Reading nanobody mutations against a UPF0235 protein

The target is UPF0235 protein C7378_2053 from Terriglobia, possibly just one domain of it.

Target sequence: MSRFKSAENSAELRARLVREGSLILEIKVIPRAPVSGVAERMANGALKIKVAAPPEKGKANDEVCAVLAEYLDVPKRNVEVMLGHTSHQKRVRVVI

Starting nanobody, numbered sequentially along the chain: QVQLVESGGGLVQAGGSLRLSCAASGYTDRISGSGWFRQAPGKEREGVAAMNVASGFALYADSVKGRFTISRDKGKNTVYLQMDSLKPEDTATYYCAATDRRLPRWQNSHWGQGTQVTVSS

Here is the predicted structure of the unmutated complex.
């Protein structure tokens, strides 16, 4: 369900990735969600991402990268948290 | 540095196919990514396809996904764009580009002269 609802947004981000060779994304983490996934895109372009784990356990960053990789259809190793490792607000880089 | 030469463009009817080639020469060992771009008259240049040369991972613009395939011949330092099911809106000058290993952005890429693709209805 969420994949179909957000398909247009992921298509636009993938187009930017091809055009620029990389993306810098602002992420708002929603912790303790029953299912991980991209929830919505905020007006300023940031993405709300649901994760099952608390963000402060280090595993949350790995889960954010996994969720984004699936959303953008890119390998997980191409996604890296740049800033906000212990914060609900993160800056993430995606490369081609 | 790296020099890139595009070829393979031409005139084709809608529904047809073309295969573009991008031959690289020079310091090709530093190439980390390859990409194809296009620009129609009066429009901004847009990315069509990109590939990580080490892993072979490829990503496409939605407008060409399922119809275009980027690939690489490692032995010849050549990148291809197979274009199938062509539409008139695919008419454009096509350019290839490459990125340096250190900076995976097209800023450090070299741009060729382009090859014209014209799709008639």
């Amino acid at each position: 369900m969420s994949r179909f609802k957000s398909a247009e947004n992921s298509a636009e981000l993938r187009a930017r990735l091809v055009r620029e060779g990389s993306l810098i994304l602002e992420i708002k983490v929603i912790p303790r969600a029953p299912v991980s996934g991209v929830a919505e895109r905020m007006a300023n372009g940031a993405l709300k991402i649901k994760v099952a784990a608390p963000p402060e356990k280090g595993k949350a960053n790995d889960e954010v990268c996994a969720v984004l990789a699936e959303y953008l259809d890119v390998p997980k190793r191409n996604v890296e948290v740049m800033l906000g490792h212990t914060s609900h607000q993160k800056r993430v880089r995606v490369v081609i | 540095q790296v020099q890139l030469v595009e070829s393979g463009g031409g005139l084709v009817q809608a529904g047809g196919s073309l295969r573009l080639s991008c031959a690289a020469s020079g310091y090709t060992d530093r190439i980390s990514g390859s990409g194809w771009f296009r620009q129609a008259p009066g429009k901004e240049r847009e990315g069509v396809a990109a590939m990580n040369v080490a892993s072979g991972f490829a990503l496409y613009a939605d407008s060409v996904k399922g119809r275009f395939t980027i690939s690489r011949d490692k032995g010849k330092n050549t990148v291809y764009l197979q274009m199938d099911s062509l539409k008139p809106e695919d008419t454009a000058t096509y350019y290839c580009a490459a990125t340096d290993r250190r900076l995976p952005r097209w800023q450090n890429s070299h741009w060729g002269q382009g090859t014209q693709v014209t799709v008639s209805s």

All structures and changes in binding described here come from calculation, not from experiment.

Problem: How does the mutation N52R, in the nanobody's CDR2, compare with the starting design?

Solution: Predicted binding is improved, and this mutant becomes the baseline. Asn52 only rested against the target's Ile96. Arginine keeps that contact and adds a hydrogen bond to the Ile96 backbone, which plausibly outweighs the contacts lost between nanobody Ala50 and target Ile96 and between nanobody Trp106 and target Gly21.

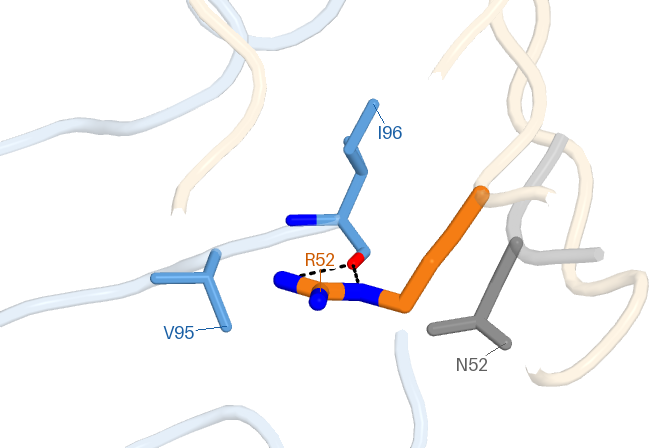
N52R beside target Val95 and Ile96, with the old side chain gray, the new one orange and the target's residues blue. The close-ups each come from a single predicted structure, whose polar contacts are dashed; the text counts only contacts that most of the models share.

Problem: What does F57L, also in CDR2, do to the baseline?

Solution: It is a far poorer predicted binder. Phe57 lies against the target's Val74, Pro75 and Ile96, whereas the leucine mutant cannot be placed reliably. Leucine is also nonpolar, but may lack the broad face needed to cover this patch.

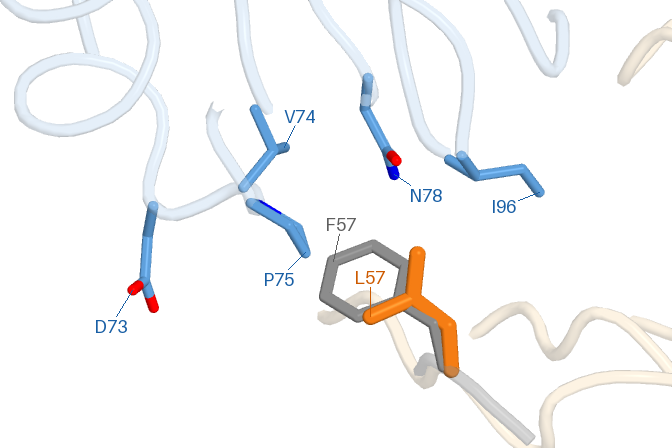
F57L laid onto the earlier pose, near target Val74, Pro75 and Ile96.

Problem: What follows from N108W in CDR3?

Solution: The modelled interface improves, and N108W joins N52R in the baseline. Asn108 had no lasting contact, but tryptophan hydrogen-bonds to the target backbone at Val18 and Arg19. The nanobody's Trp106 gives up its hold on those residues and touches target Gly21 again, while its Leu59 leaves target Ile96. The gain probably comes from putting an idle position to work.

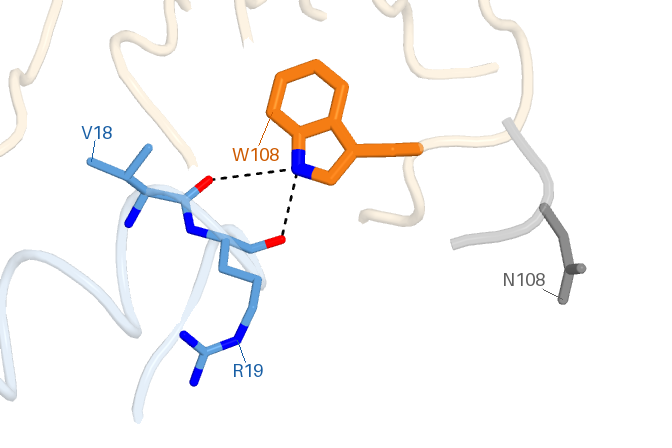
N108W near target Val18 and Arg19, with the old binder laid onto the new pose.

Problem: Can tyrosine stand in for tryptophan in CDR3, as W106Y?

Solution: The calculation strongly disfavors it. Trp106 sits against the target's Glu20 and Gly21, and with tyrosine no dependable binding mode emerges. This arrangement of the loop may rely on the larger ring.

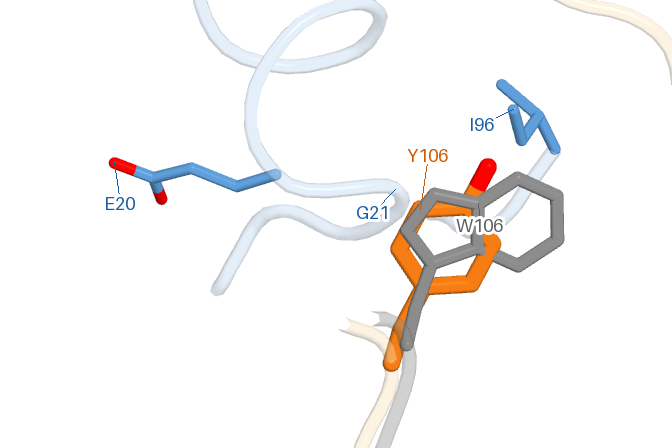
W106Y with target Glu20, Gly21 and Ile96.

Problem: How does A50W/F57Y/L59G/W106Y fare?

Solution: Predicted binding is greatly reduced, and the complex has no trustworthy geometry. In the baseline's CDR2, Ala50 touches target Val18, and Leu59 spans target Arg14, Leu17, Val18, Asp73 and Val74. Tryptophan could crowd the first site and glycine would empty the second, but W106Y was already damaging alone, so their share is unknown.

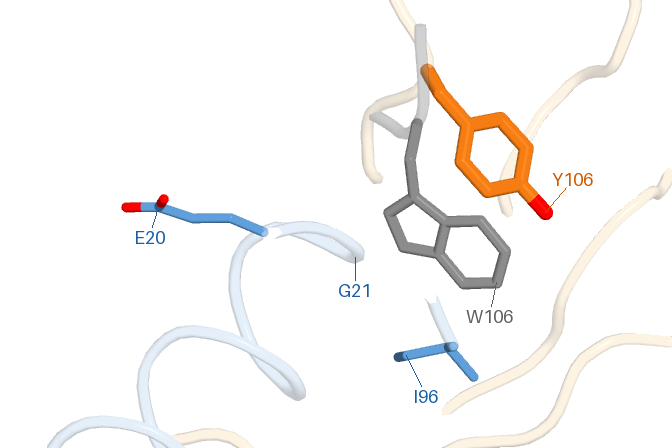
W106Y laid onto the earlier pose, near target Glu20, Gly21 and Ile96.

Problem: What happens when F57W enlarges the CDR2 ring?

Solution: The modelled interface deteriorates sharply. Phenylalanine covered the target's Val74, Pro75 and Ile96, but the tryptophan mutant finds no convincing placement. The bigger ring may fit poorly alongside the nanobody's current Arg52 and Leu59.

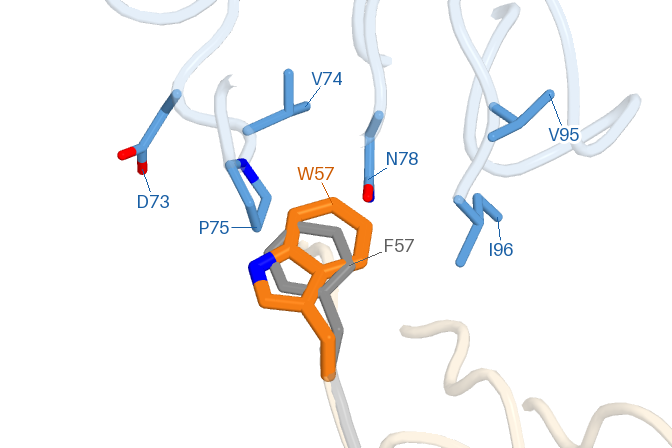
F57W among target Val74, Pro75, Val95 and Ile96.

Problem: What is the effect of D29F/R52N/W108D/S109G, spread over all three CDRs?

Solution: This is a much poorer predicted binder, and its pose shifts. Nanobody positions 29 and 109 make no lasting contact before or after, and Asn52 keeps the hydrogen bond to target Ile96. Asp108, however, loses tryptophan's bonds to the backbone of target Val18 and Arg19. That loss is a likely contributor, although these simultaneous mutations cannot be separated.

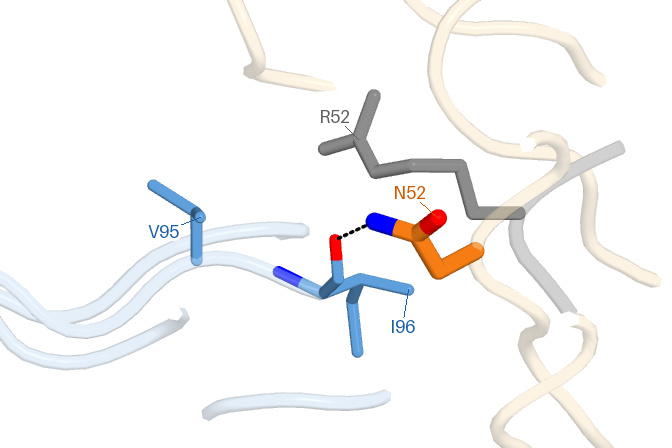
R52N beside target Val95 and Ile96.

Problem: How does the CDR2 combination R52N/F57W/L59I compare?

Solution: It is disfavored by the calculation, though less severely than F57W alone. Asn52 retains the bond to target Ile96, and Trp57 now covers the same patch as phenylalanine did. Ile59 keeps target Arg14, Leu17 and Val18, trading Asp73 and Val74 for Ile96. The changed neighbors seem to accommodate the large ring, but the contacts do not clearly explain the remaining deficit.

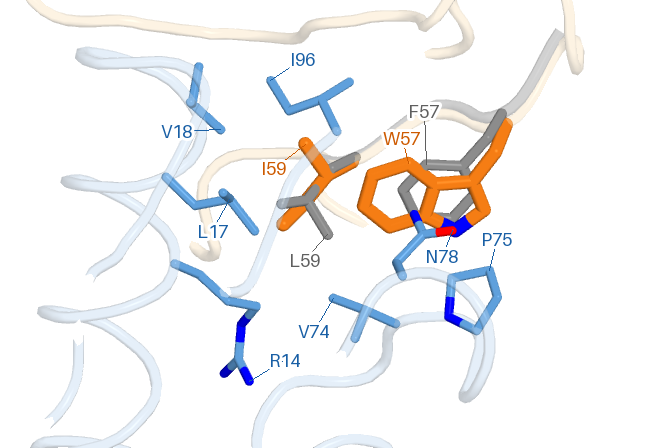
L59I and F57W near target Leu17, Val18, Val74, Pro75 and Ile96.

Problem: What does W106L do in CDR3?

Solution: Predicted binding falls steeply, leaving the nanobody's position uncertain. As with tyrosine, the smaller side chain apparently cannot replace tryptophan against the target's Glu20 and Gly21 in this baseline.

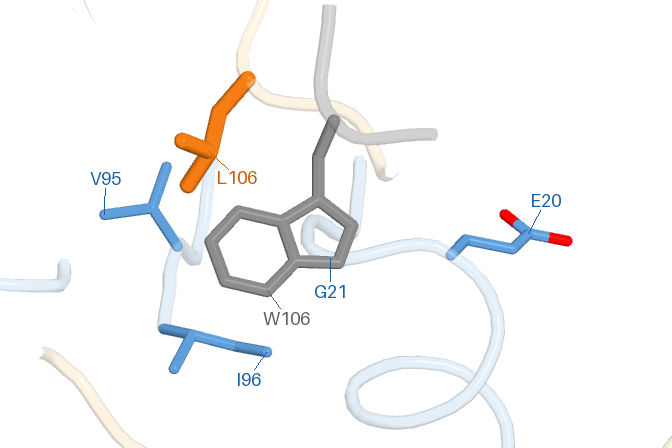
W106L with target Glu20, Gly21, Val95 and Ile96.

Problem: What comes of R52F/F57L/L59Y?

Solution: The calculation heavily disfavors this mutant and gives no reliable complex. Phenylalanine's side chain cannot supply Arg52's hydrogen bond to target Ile96, and tyrosine adds bulk where Leu59 met target Leu17 and Val18. F57L, already harmful alone, could also account for the result.

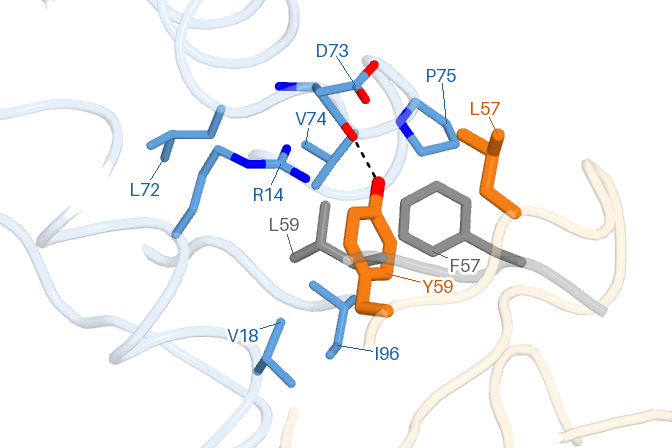
L59Y and F57L near target Arg14, Val18, Val74, Pro75 and Ile96.

Problem: How does the baseline respond to A50Y/F57Q/L59I/W106D?

Solution: Its modelled interface deteriorates badly, with no settled pose. Glutamine puts a polar group at the nonpolar patch Phe57 covered, and aspartate brings negative charge to where Trp106 met target Glu20. Tyrosine may also crowd target Val18. Each is a plausible cost, but none is isolated.

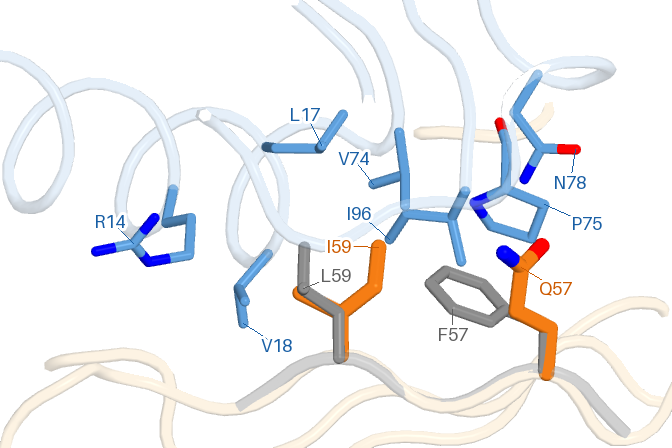
L59I and F57Q laid onto the earlier pose, near target Leu17, Val18, Val74, Pro75 and Ile96.

Problem: What does L59W do by itself?

Solution: It makes a far poorer predicted binder that cannot be docked with any certainty. Leu59 nestles between the target helix bearing Arg14, Leu17 and Val18 and the loop bearing Asp73 and Val74. That space is probably too tight for tryptophan.

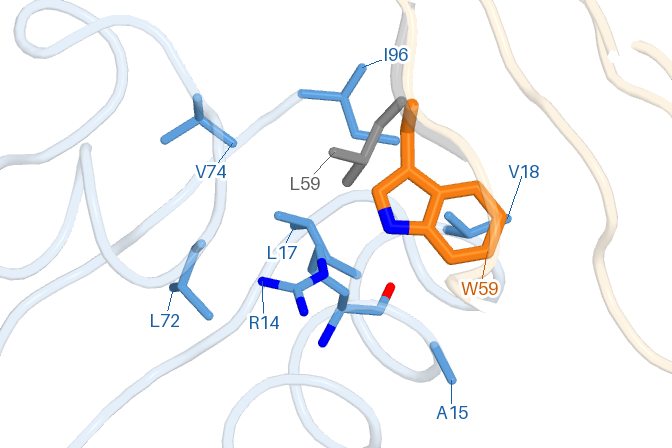
L59W laid onto the earlier pose, near target Arg14, Leu17, Val18 and Val74.

Problem: What is the result of R52Q/L59F/W106R/W108L?

Solution: Predicted binding is drastically reduced, and no credible arrangement remains. All four positions touched the target. Leucine has no side-chain donor to replace Trp108's hydrogen bonding, and phenylalanine may crowd Leu59's site, but the blame cannot be divided.

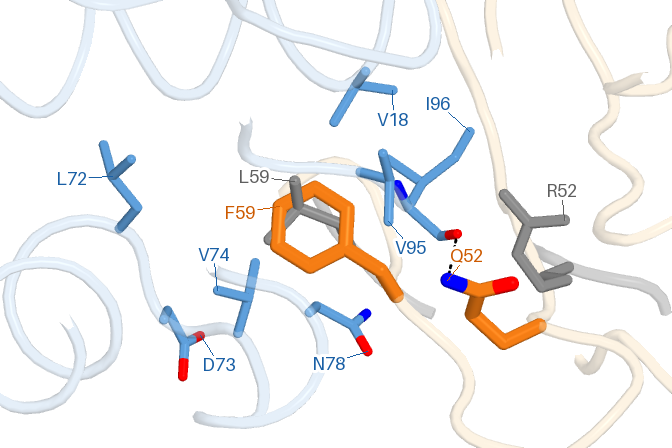
L59F and R52Q near target Val18, Asp73, Val74 and Ile96.

Problem: How does R52V fare?

Solution: It is strongly disfavored by the calculation. Valine still touches the target's Ile96 but loses the hydrogen bond to its backbone. This suggests that nanobody position 52 needs a polar donor as well as shape contact.

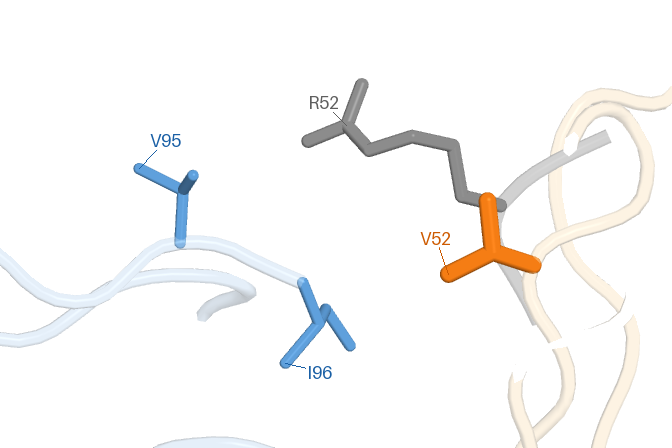
R52V beside target Val95 and Ile96.

Problem: What does R52N/F57W/L59I/T99I do?

Solution: It is a better predicted binder, and all four mutations enter the baseline. Asn52 and Trp57 preserve their predecessors' contacts, while Ile59 keeps target Arg14, Leu17 and Val18 but leaves Asp73 and Val74. In CDR3, Thr99 had no lasting contact, and Ile99 just grazes target Gly21. Elsewhere, the nanobody's Trp106 gains a backbone hydrogen bond to target Ser22, and its Lys65 loses a salt bridge with target Asp73.

The same CDR2 mutations were disfavored without T99I, so T99I makes the difference in this setting. Its own contact is so light that it may act indirectly, by repositioning CDR3.

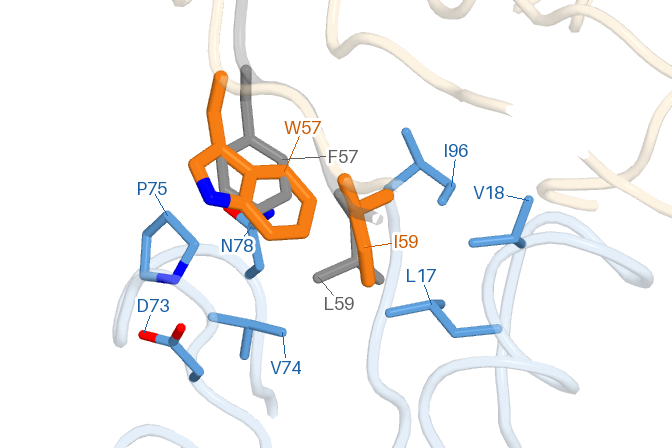
F57W and L59I near target Leu17, Val18, Val74, Pro75 and Ile96.

Problem: What follows from L103D/W106L/S109G in CDR3?

Solution: The modelled interface improves, and these mutations are kept. Nanobody positions 103 and 109 have no lasting target contact in either form. Trp106 had by now moved against target Val95 and Ile96, and leucine retains the Val95 contact. The backbone bond to target Ser22 passes to the nanobody's Arg105, and its Ile99 settles against target Gly21 and Ile96.

W106L was damaging earlier, but position 106 now faces a nonpolar strand residue, which may suit leucine. No single mutation here can be given the credit.

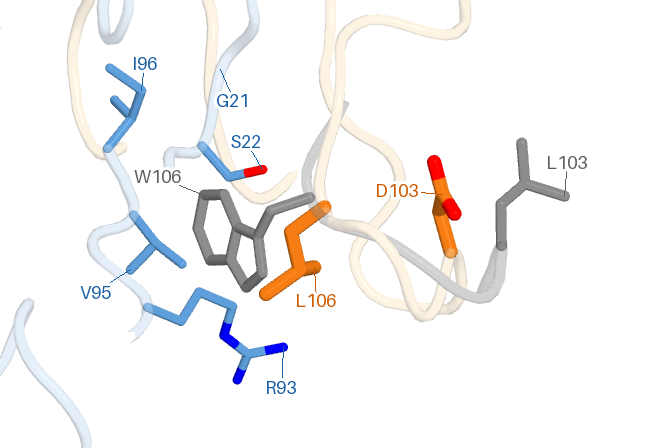
W106L and L103D near target Ser22, Arg93, Val95 and Ile96.

This last mutant is the best overall, a far better predicted binder than the start, with a confidently modelled interface. It carries F57W/L59I/T99I/L103D/W106L/N108W/S109G, and position 52 is back to asparagine.

Final sequence: QVQLVESGGGLVQAGGSLRLSCAASGYTDRISGSGWFRQAPGKEREGVAAMNVASGWAIYADSVKGRFTISRDKGKNTVYLQMDSLKPEDTATYYCAAIDRRDPRLQWGHWGQGTQVTVSS

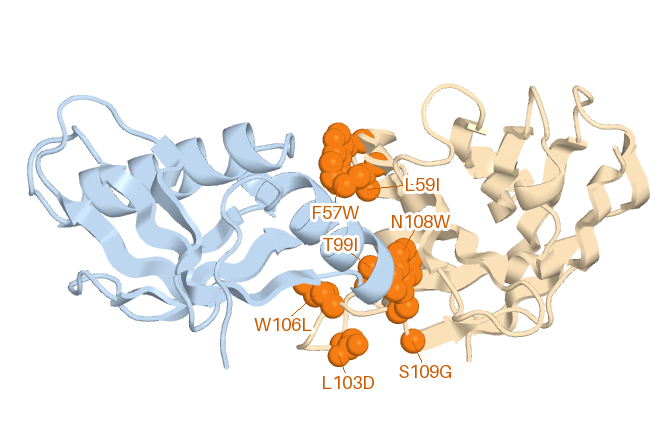
The whole final complex, with the target pale blue, the nanobody pale orange and side chains that differ from the start as orange spheres.

The predictions favor a binder that surrounds the target's Ile96 with nonpolar contacts and hydrogen-bonds to exposed backbone. In CDR2, that means a donor such as asparagine or arginine at 52, an aromatic ring at 57 over target Val74 and Pro75, and leucine or isoleucine at 59 against target Arg14 and Val18. In CDR3, they favor tryptophan at 108 for the backbone of target Val18 and Arg19, isoleucine at 99 near target Gly21 and Ile96, and a loop backbone that reaches target Ser22.

They disfavor valine at 52, leucine at 57 and tryptophan at 59, and large rings at 50 appear only in poorly scoring combinations. Tryptophan at 57 and leucine at 106 are favored only alongside other changes, so neither should be introduced without regard to its neighbors.